# A nanobody against 3-dehydroquinate dehydratase

## The starting design and how it sits

The target is a bacterial 3-dehydroquinate dehydratase, and the binder is a nanobody (VHH).

Target sequence: MAEIDARLQALGRELDVEVESFQTNHEGEMCERIHQAYADGVDAVLINAGAWTHYSYGIRDALAILPVPIVEIHMSNIHAREPFHHQSVFAEIAKGQICGFGTESYLLGLCAAVAATAQ

Starting nanobody: QVQLVETGGGSVQAGDSLTLSCAASERMDNILYMGWYRQVPGKEREPVAALIRLIGRRNYADSVEGRFTISRDNAKNTMYLRMSSLKPEDTAVYYCAALAEDPRGKFRVYWGQGTQVTVSS

Computed backbone of the complex, before any changes:
């Protein structure tokens, strides 16, 4: 994550945006961070929710209140393996899903988020 | 639905050059990124070269830097990968990818079907 964060910060400077990162293993903390992002007035969200992608309606509902683009990130191709990995509960609220590019998925996600906020 | 189509793969000797092309079946809008990936059987796809159109930057994997060049034809949304000084370890199926908006305005990654490059010693 430190390497990914550094690369996002560097790309953010090139794109003239500020990037803030947050990581947790606790679903409730993720929901609270999303609520704080709403209160802070962020312009877009990139989220890698891991396994929560397939079942967490709590995170989905938290994301749904954000009035800004949400870009879903996965390092692996979640559509290549087991059937339950094909489903994302975030699909209807996300501006896009980027998967299967390893750490590059984050950089592509930042590009998509910036382009989406310009619309 | 837009499909990406790779061409230019084939079998060559070490030291040779090849140029791969990637074209969309229909015009795509708001393309943010175009890139090349490769895959050896039993391994995950790995990035080879990328053009981040939003900032005009080209990135290359360390293993191909100085030997491969990504470029595009701005008028046709066609991307090229010129591969020179090819080595046996460059043998793989090469895929092109693009990040662009679908008709509903959602950003997606589009993949090609892949083209085989085989480099003999």
């Amino acid at each position: 994550m430190a390497e990914i964060d550094a690369r996002l910060q560097a790309l953010g400077r090139e794109l003239d945006v500020e990037v803030e990162s947050f990581q947790t293993n606790h679903e409730g903390e993720m929901c609270e961070r999303i609520h704080q992002a709403y209160a802070d007035g962020v312009d877009a969200v990139l989220i890698n929710a891991g396994a929560w992608t397939h079942y967490s309606y709590g995170i989905r509902d938290a994301l749904a209140i954000l009035p800004v683009p949400i870009v879903e990130i996965h390092m692996s191709n979640i559509h290549a393996r087991e059937p339950f990995h094909h489903q994302s509960v975030f699909a209807e609220i996300a501006k896009g899903q980027i998967c299967g590019f390893g750490t590059e998925s984050y950089l592509l996600g930042l590009c998509a988020a910036v382009a989406a906020t310009a619309q | 639905q837009v499909q990406l189509v790779e061409t230019g793969g084939g079998s060559v000797q070490a030291g040779d050059s090849l140029t791969l092309s990637c074209a969309a079946s229909e015009r795509m809008d708001n393309i943010l990124y175009m890139g090349w990936y490769r895959q050896v059987p039993g391994k995950e796809r790995e990035p080879v070269a990328a053009l981040i159109r939003l900032i005009g930057r080209r990135n290359y994997a360390d293993s191909v830097e100085g030997r491969f060049t990504i470029s595009r034809d701005n008028a046709k949304n066609t991307m090229y990968l010129r591969m020179s000084s090819l080595k046996p370890e460059d043998t793989a199926v090469y895929y092109c990818a693009a990040l662009a908006e679908d008709p509903r305005g959602k950003f997606r990654v589009y993949w090609g079907q892949g083209t085989q490059v085989t480099v003999s010693s």

Residues are numbered sequentially along each chain, without an antibody numbering scheme. All structures and effects here come from comparing computed models, and none is measured.

The nanobody covers a helical face of the target and the neighbouring strand. Leu32 and Tyr33 in CDR1 lie on the target helix that runs through Leu108 and Ala115. CDR2 reaches from that helix to another bearing Glu14 and Leu15. CDR3 follows the target from Lys95 to Ile98, while the binder's Ala97, Val109 and framework residues Tyr37 and Trp111 gather around the target's Phe101.

Each step makes a replacement in the incumbent, the best design so far, and is compared with it.

## CDR3 along the target's strand and loops

Step 1, E101G, is predicted to impair binding. The binder's Glu101 forms a salt bridge with target Lys95 and a hydrogen bond to Gln119, the target's C-terminal residue. With glycine, the model finds no reliable pose. Losing the whole polar side chain, and perhaps loosening CDR3, could account for this. Glu101 stays.

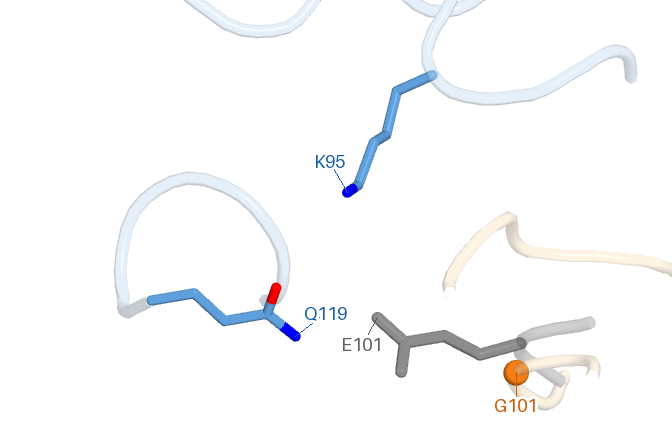
E101G beside target Lys95 and Gln119, with the old side chain gray, the new one orange and target residues blue, as in all close-ups. Dashes in these pictures mark polar contacts in a single prediction; the text goes by what most predictions agree on, which may be fewer bonds.

Step 2 tries V109M, and predicted binding weakens. The binder's Val109 rests against target Ile98 and Phe101, whereas the methionine variant cannot be placed with confidence. Methionine is also hydrophobic, but it may be too long for the space beside the strand. The incumbent keeps valine.

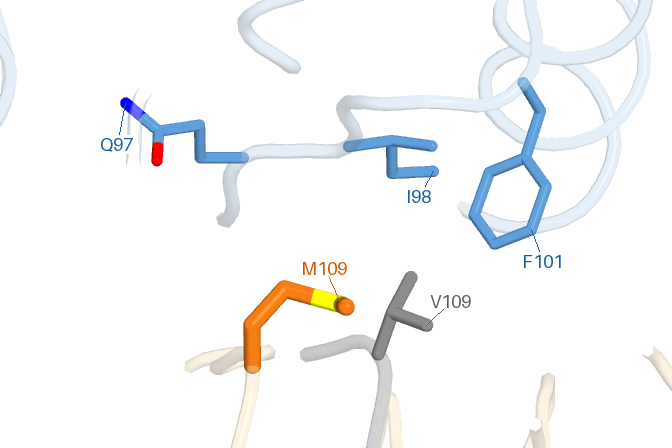
V109M with target Gln97, Ile98 and Phe101.

At step 3, L99D also impairs predicted binding. Leu99 of the binder sits against target Ile98 and Leu108, and aspartate leaves the docking uncertain. Burying a carboxylate between these aliphatic side chains would strip its water without offering a polar partner, which is the likely cost. Leucine is retained.

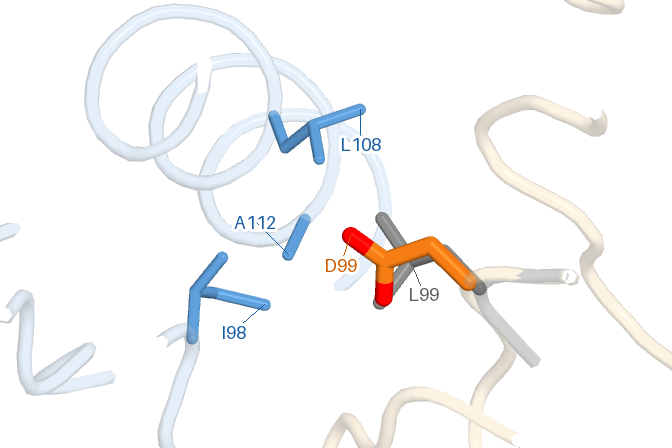
L99D laid onto the earlier design's pose, with target Ile98, Leu108 and Ala112.

G105T, in step 4, is expected to bind less well. The binder's Gly105 hydrogen-bonds through its backbone to target Lys95, and no dependable pose emerges with threonine. Glycine can adopt backbone angles that are difficult for a β-branched residue, so the replacement may distort this turn of CDR3. It is set aside.

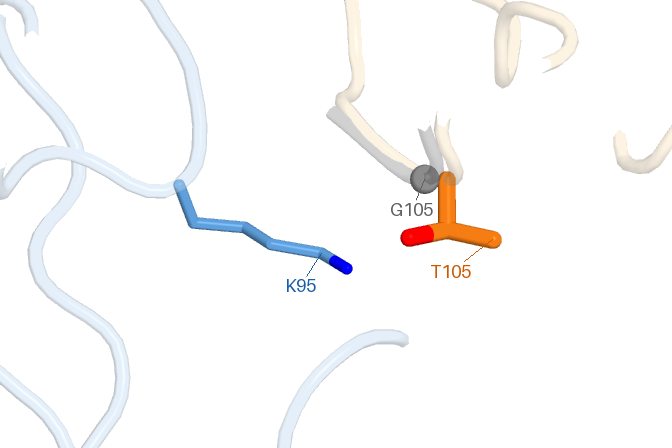
G105T next to target Lys95.

## The helical face and the strand edge

Step 5 introduces L54K, which is predicted to impair binding. Leu54 in CDR2 covers target Leu15, Cys111 and Val114, where the two helices meet. The lysine variant has no well-defined placement, plausibly because this nonpolar patch offers nothing to offset a charge. Leu54 remains.

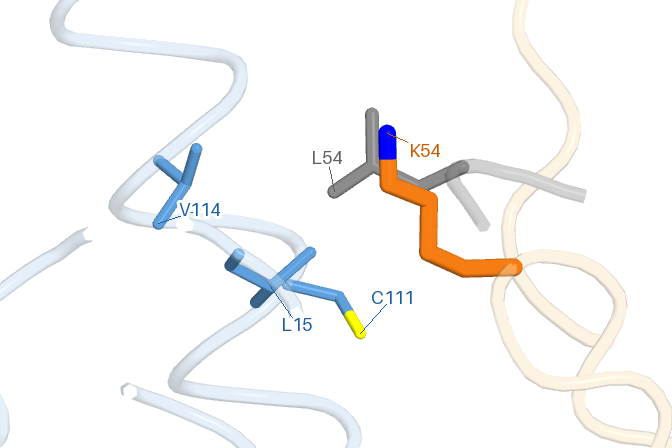
L54K with target Leu15, Cys111 and Val114.

Step 6 introduces V109T, which is predicted to improve binding. Threonine keeps valine's contacts with target Ile98 and Phe101 and adds a hydrogen bond to the backbone of target Cys99. Nearby, the binder's Phe107 gains a backbone-to-backbone hydrogen bond with target Gln97. Some packing is lost, between binder Arg57 and target Glu14 and between Phe107 and target Lys95.

Threonine has nearly the shape of valine, with a hydroxyl in place of one methyl. That probably suits a strand edge, where backbone polar groups lie exposed beside hydrophobic side chains. This design becomes the incumbent.

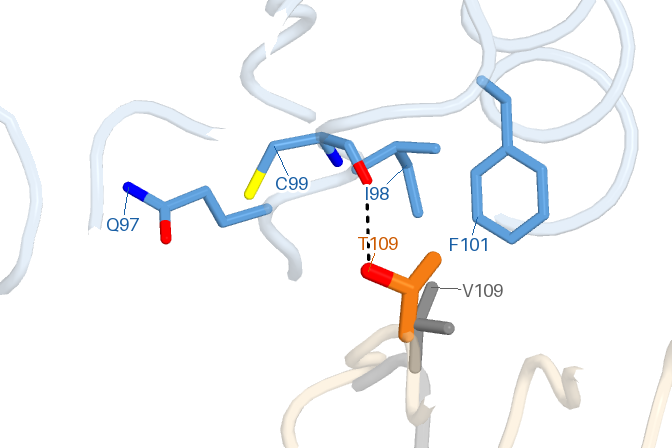
V109T with target Gln97, Ile98, Cys99 and Phe101.

## CDR1 and CDR2 around the helices

With L32K in step 7, predicted binding falls sharply. Leu32 in CDR1 lies over target Ala112 and Ala115, and with lysine the model does not settle on a complex. Alanines leave a shallow, nonpolar helix surface that a leucine can cover but that would poorly accommodate an ammonium group. The replacement is dropped.

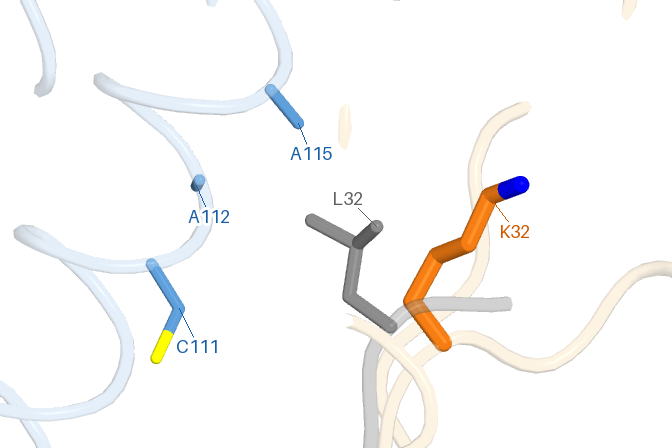
L32K with target Cys111, Ala112 and Ala115.

Step 8, R57K, leaves predicted binding about the same. Either residue at this CDR2 position forms a salt bridge with target Glu14, suggesting that the two cations serve equally well. Elsewhere, the binder's Lys106 trades a hydrogen bond to the backbone of target Ala94 for contact with Gly96. The incumbent keeps arginine.

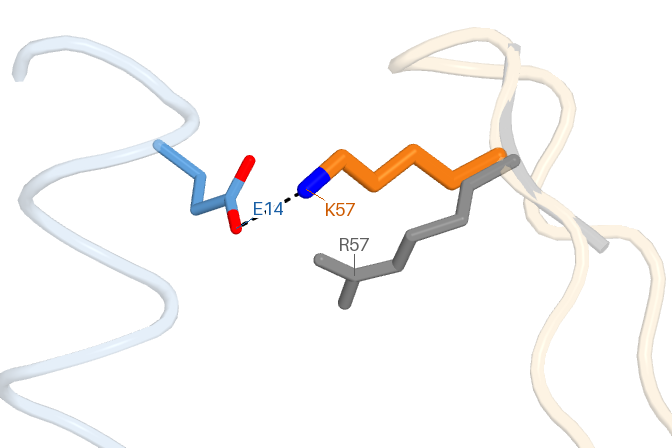
R57K opposite target Glu14.

N30I, at step 9, is predicted to impair binding. Asn30 in CDR1 only grazes target Gln119, yet the isoleucine variant has no trustworthy pose. So faint a contact does not explain the result, though asparagine may help shape the loop. Asn30 stays.

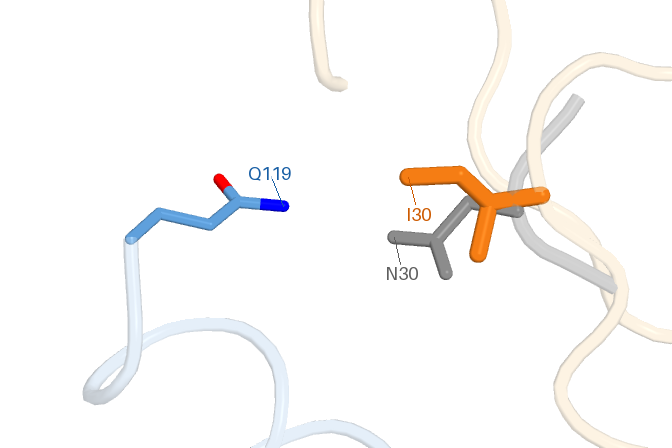
N30I near target Gln119.

## The hydrophobic centre

Step 10 makes L99I, and predicted binding improves. Like leucine, the binder's Ile99 contacts target Ile98 and Leu108, and it also reaches Phe101. The surrounding packing shifts too. Binder Ile52 gains target Leu108 and Cys111, and Leu32 moves from target Ala115 to Cys111. Leu54 loses target Leu15, and Phe107 loses Ala115.

The two isomers have the same size, so the gain probably comes from shape, with the earlier branch fitting this hydrophobic cluster better. The incumbent now carries V109T/L99I.

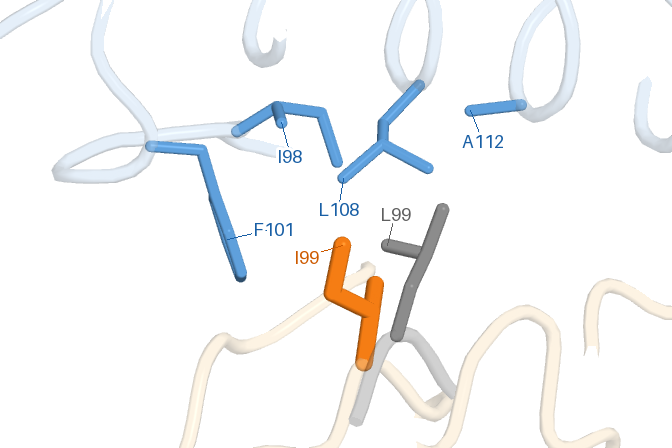
L99I with target Ile98, Phe101, Leu108 and Ala112.

In step 11, I52F is predicted to impair binding severely. Phenylalanine at this CDR2 position touches the same target residues as isoleucine, Leu108 and Cys111. Binder Leu32 shifts back from target Cys111 to Ala115, and Leu54 and Ile55 both pick up target Leu15. These contacts do not account for so large a loss, although the ring may crowd the helix. Ile52 is kept.

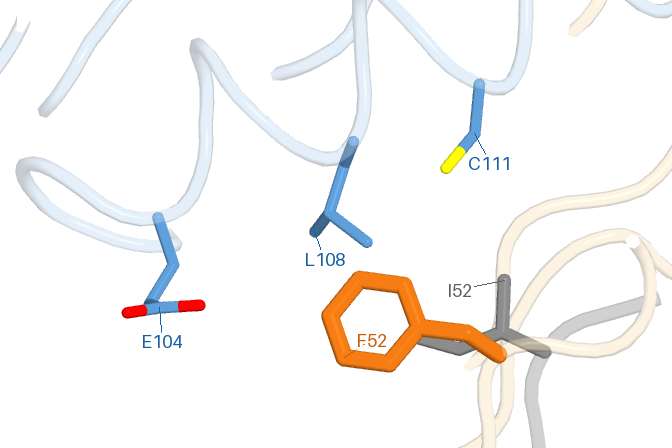
I52F with target Glu104, Leu108 and Cys111.

T109I, in step 12, brings a large drop in predicted binding. In the current incumbent, the binder's Thr109 rests on target Phe101, and with isoleucine the pose becomes unreliable. Isoleucine is larger and has no hydroxyl to offer the strand backbone. Together with the methionine result, this suggests that the site has little room beyond the size of valine or threonine. Thr109 stays.

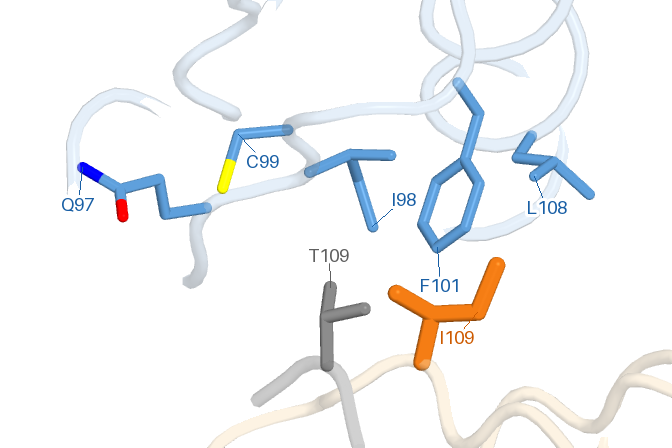
T109I with target Gln97, Ile98, Cys99, Phe101 and Leu108.

## Around the target's Lys95 and Ala115

Step 13 tries F107Y, with no appreciable change in predicted binding. Both binder residues pair their backbone with target Lys95 and Gln97 and lie against Lys95 and Ala112. The added hydroxyl finds no new partner and appears to be simply tolerated. Phenylalanine is retained.

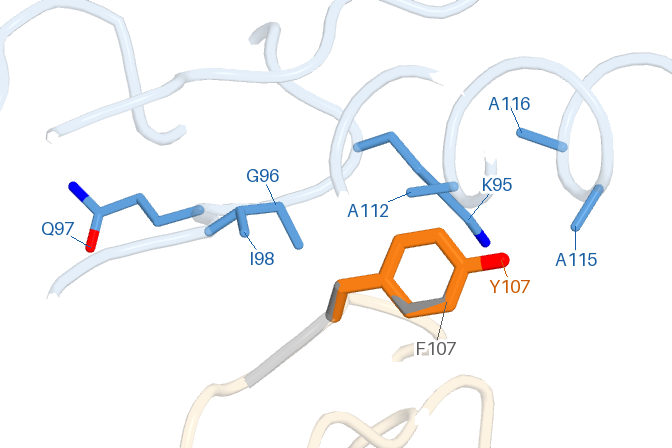
F107Y with target Lys95, Gly96, Gln97, Ile98, Ala112, Ala115 and Ala116.

At step 14, L54P is expected to weaken binding greatly. The binder's Leu54 now contacts target Cys111, Val114 and Ala115, and the proline variant cannot be docked convincingly. Proline is nonpolar, but it has less reach and constrains the CDR2 backbone. Taken with lysine, it suggests that this patch needs a projecting hydrophobic side chain. Leucine stays.

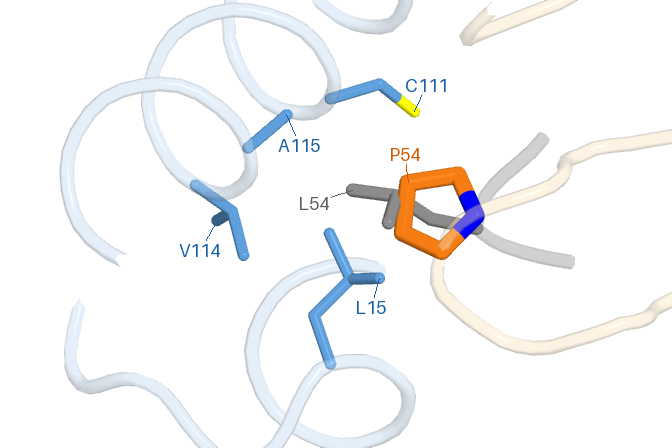
L54P with target Leu15, Cys111, Val114 and Ala115.

E101Q, in step 15, is predicted to improve binding. In the incumbent, the binder's Glu101 has only its salt bridge to target Lys95. Glutamine gives that up and hydrogen-bonds to target Gln119. Binder Lys106 gains packing against target Ala94 and Gly96, and Phe107 regains Ala115. Binder Ile52 loses target Cys111, Leu54 loses Ala115, and Gly105 loses its backbone hydrogen bond to Lys95.

The salt bridge is evidently dispensable in the model. Given the glycine result, the position seems to favor a polar side chain of this length, and a neutral amide may be cheaper to desolvate than a carboxylate. The incumbent becomes V109T/L99I/E101Q.

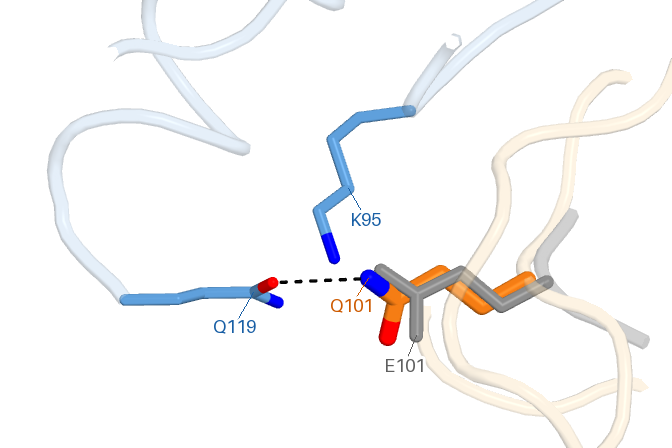
E101Q with target Lys95 and Gln119.

Step 16, K106A, impairs predicted binding markedly. The binder's Lys106 runs along target Ala94, Lys95 and Gly96 and hydrogen-bonds to the backbone of Ala91. Alanine keeps only the Lys95 contact. Binder Ile52 also loses target Leu108, while Leu54 gains target Leu15 and Thr109 gains a backbone pairing with target Gln97. Those gains apparently cannot replace a side chain that both packs along the loop and donates a hydrogen bond at its tip. Lys106 remains.

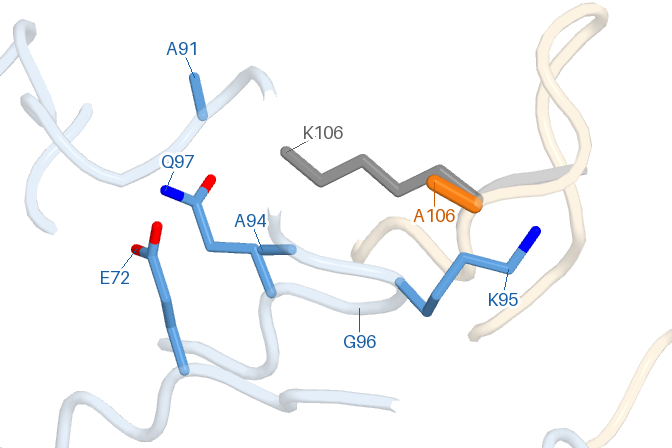
K106A with target Glu72, Ala91, Ala94, Lys95, Gly96 and Gln97.

## CDR1 and CDR2 along the Leu108 helix

Step 17 makes Y33S, and the predicted loss of binding is large. Tyr33 in CDR1 spans target Phe101 and Leu108, and the serine variant yields no credible pose. Serine keeps a hydroxyl but lacks the ring, so it would probably leave a gap in the hydrophobic centre. The incumbent keeps tyrosine.

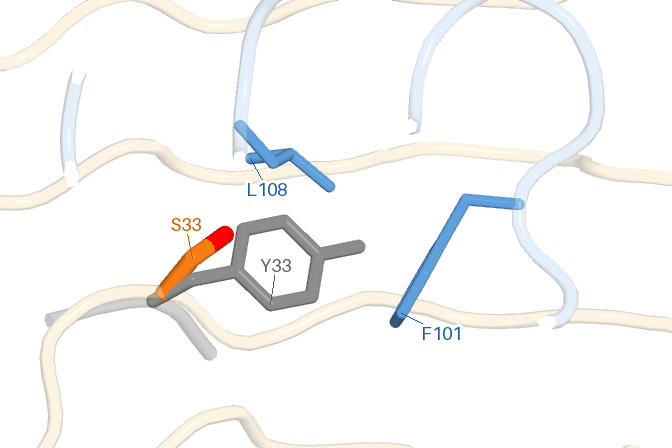
Y33S with target Phe101 and Leu108.

R53L, at step 18, is predicted to impair binding strongly. Arg53 in CDR2 just brushes target Ala115, and leucine makes no consistent contact with the target. Among the binder's other residues, Leu32 loses target Cys111, Ile52 loses Leu108 and Lys106 loses Gly96, while Ile55 gains Leu15. Direct contact does not explain the loss, and the scattered changes suggest that arginine helps position the loops. Arg53 is kept.

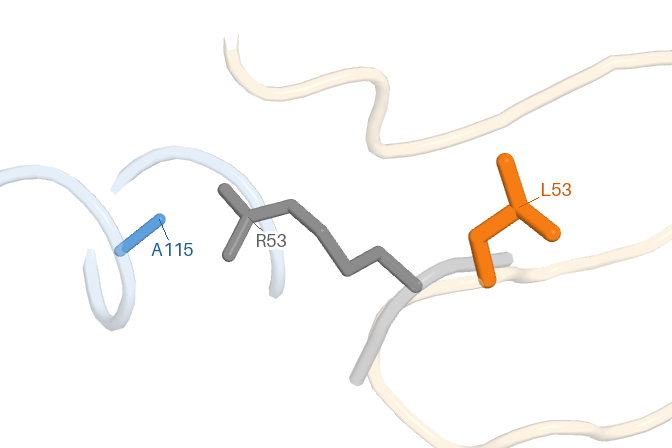
R53L near target Ala115.

## What this target wants from a binder

The best design is V109T/L99I/E101Q. It is predicted to bind far better than the starting nanobody, and its interface is modelled with confidence.

Final nanobody: QVQLVETGGGSVQAGDSLTLSCAASERMDNILYMGWYRQVPGKEREPVAALIRLIGRRNYADSVEGRFTISRDNAKNTMYLRMSSLKPEDTAVYYCAAIAQDPRGKFRTYWGQGTQVTVSS

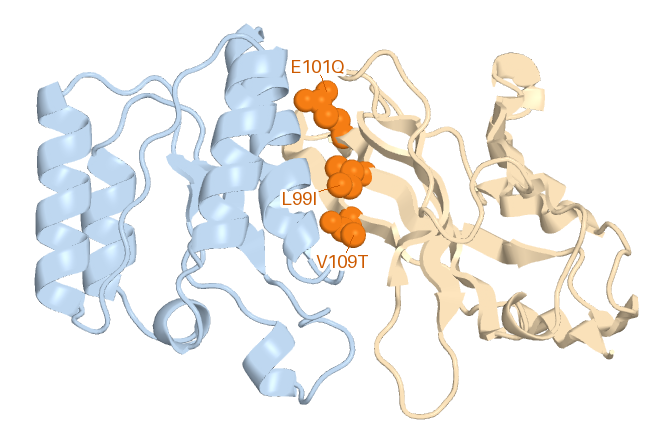
The whole final complex, with the target pale blue, the binder pale orange and the side chains that differ from the start as orange spheres.

The predictions favor a closely fitted hydrophobic centre over target Ile98, Phe101 and Leu108. The binder supplies Ile99 and the ring of Tyr33, supported by Tyr37, Ala97 and Trp111. On the adjoining helix, aliphatic side chains are favored, with binder Ile52 on target Leu108, Leu32 on Cys111 and Ala112, and Leu54 on Cys111 and Val114.

Along the target's strand, the models favor hydrogen bonds to backbone. In the final design, the binder's small, polar Thr109 bonds to target Gln97 and Cys99, and Trp111 also bonds to Cys99. Binder position 107, where phenylalanine and tyrosine do about equally well, pairs with target Lys95 and Gln97. At the rim, the preferences are the long Lys106 reaching target Ala91, a neutral Gln101 facing target Gln119, and arginine or lysine at binder position 57 opposite target Glu14.

The predictions argue against charges at binder positions 32, 54 and 99, extra bulk at 52 and 109, proline at 54, and short side chains at 33, 101 and 106. They also favor keeping the binder's Asn30, Arg53 and Gly105, where the replacements tried are predicted to impair binding even though these positions offer little or no side-chain contact.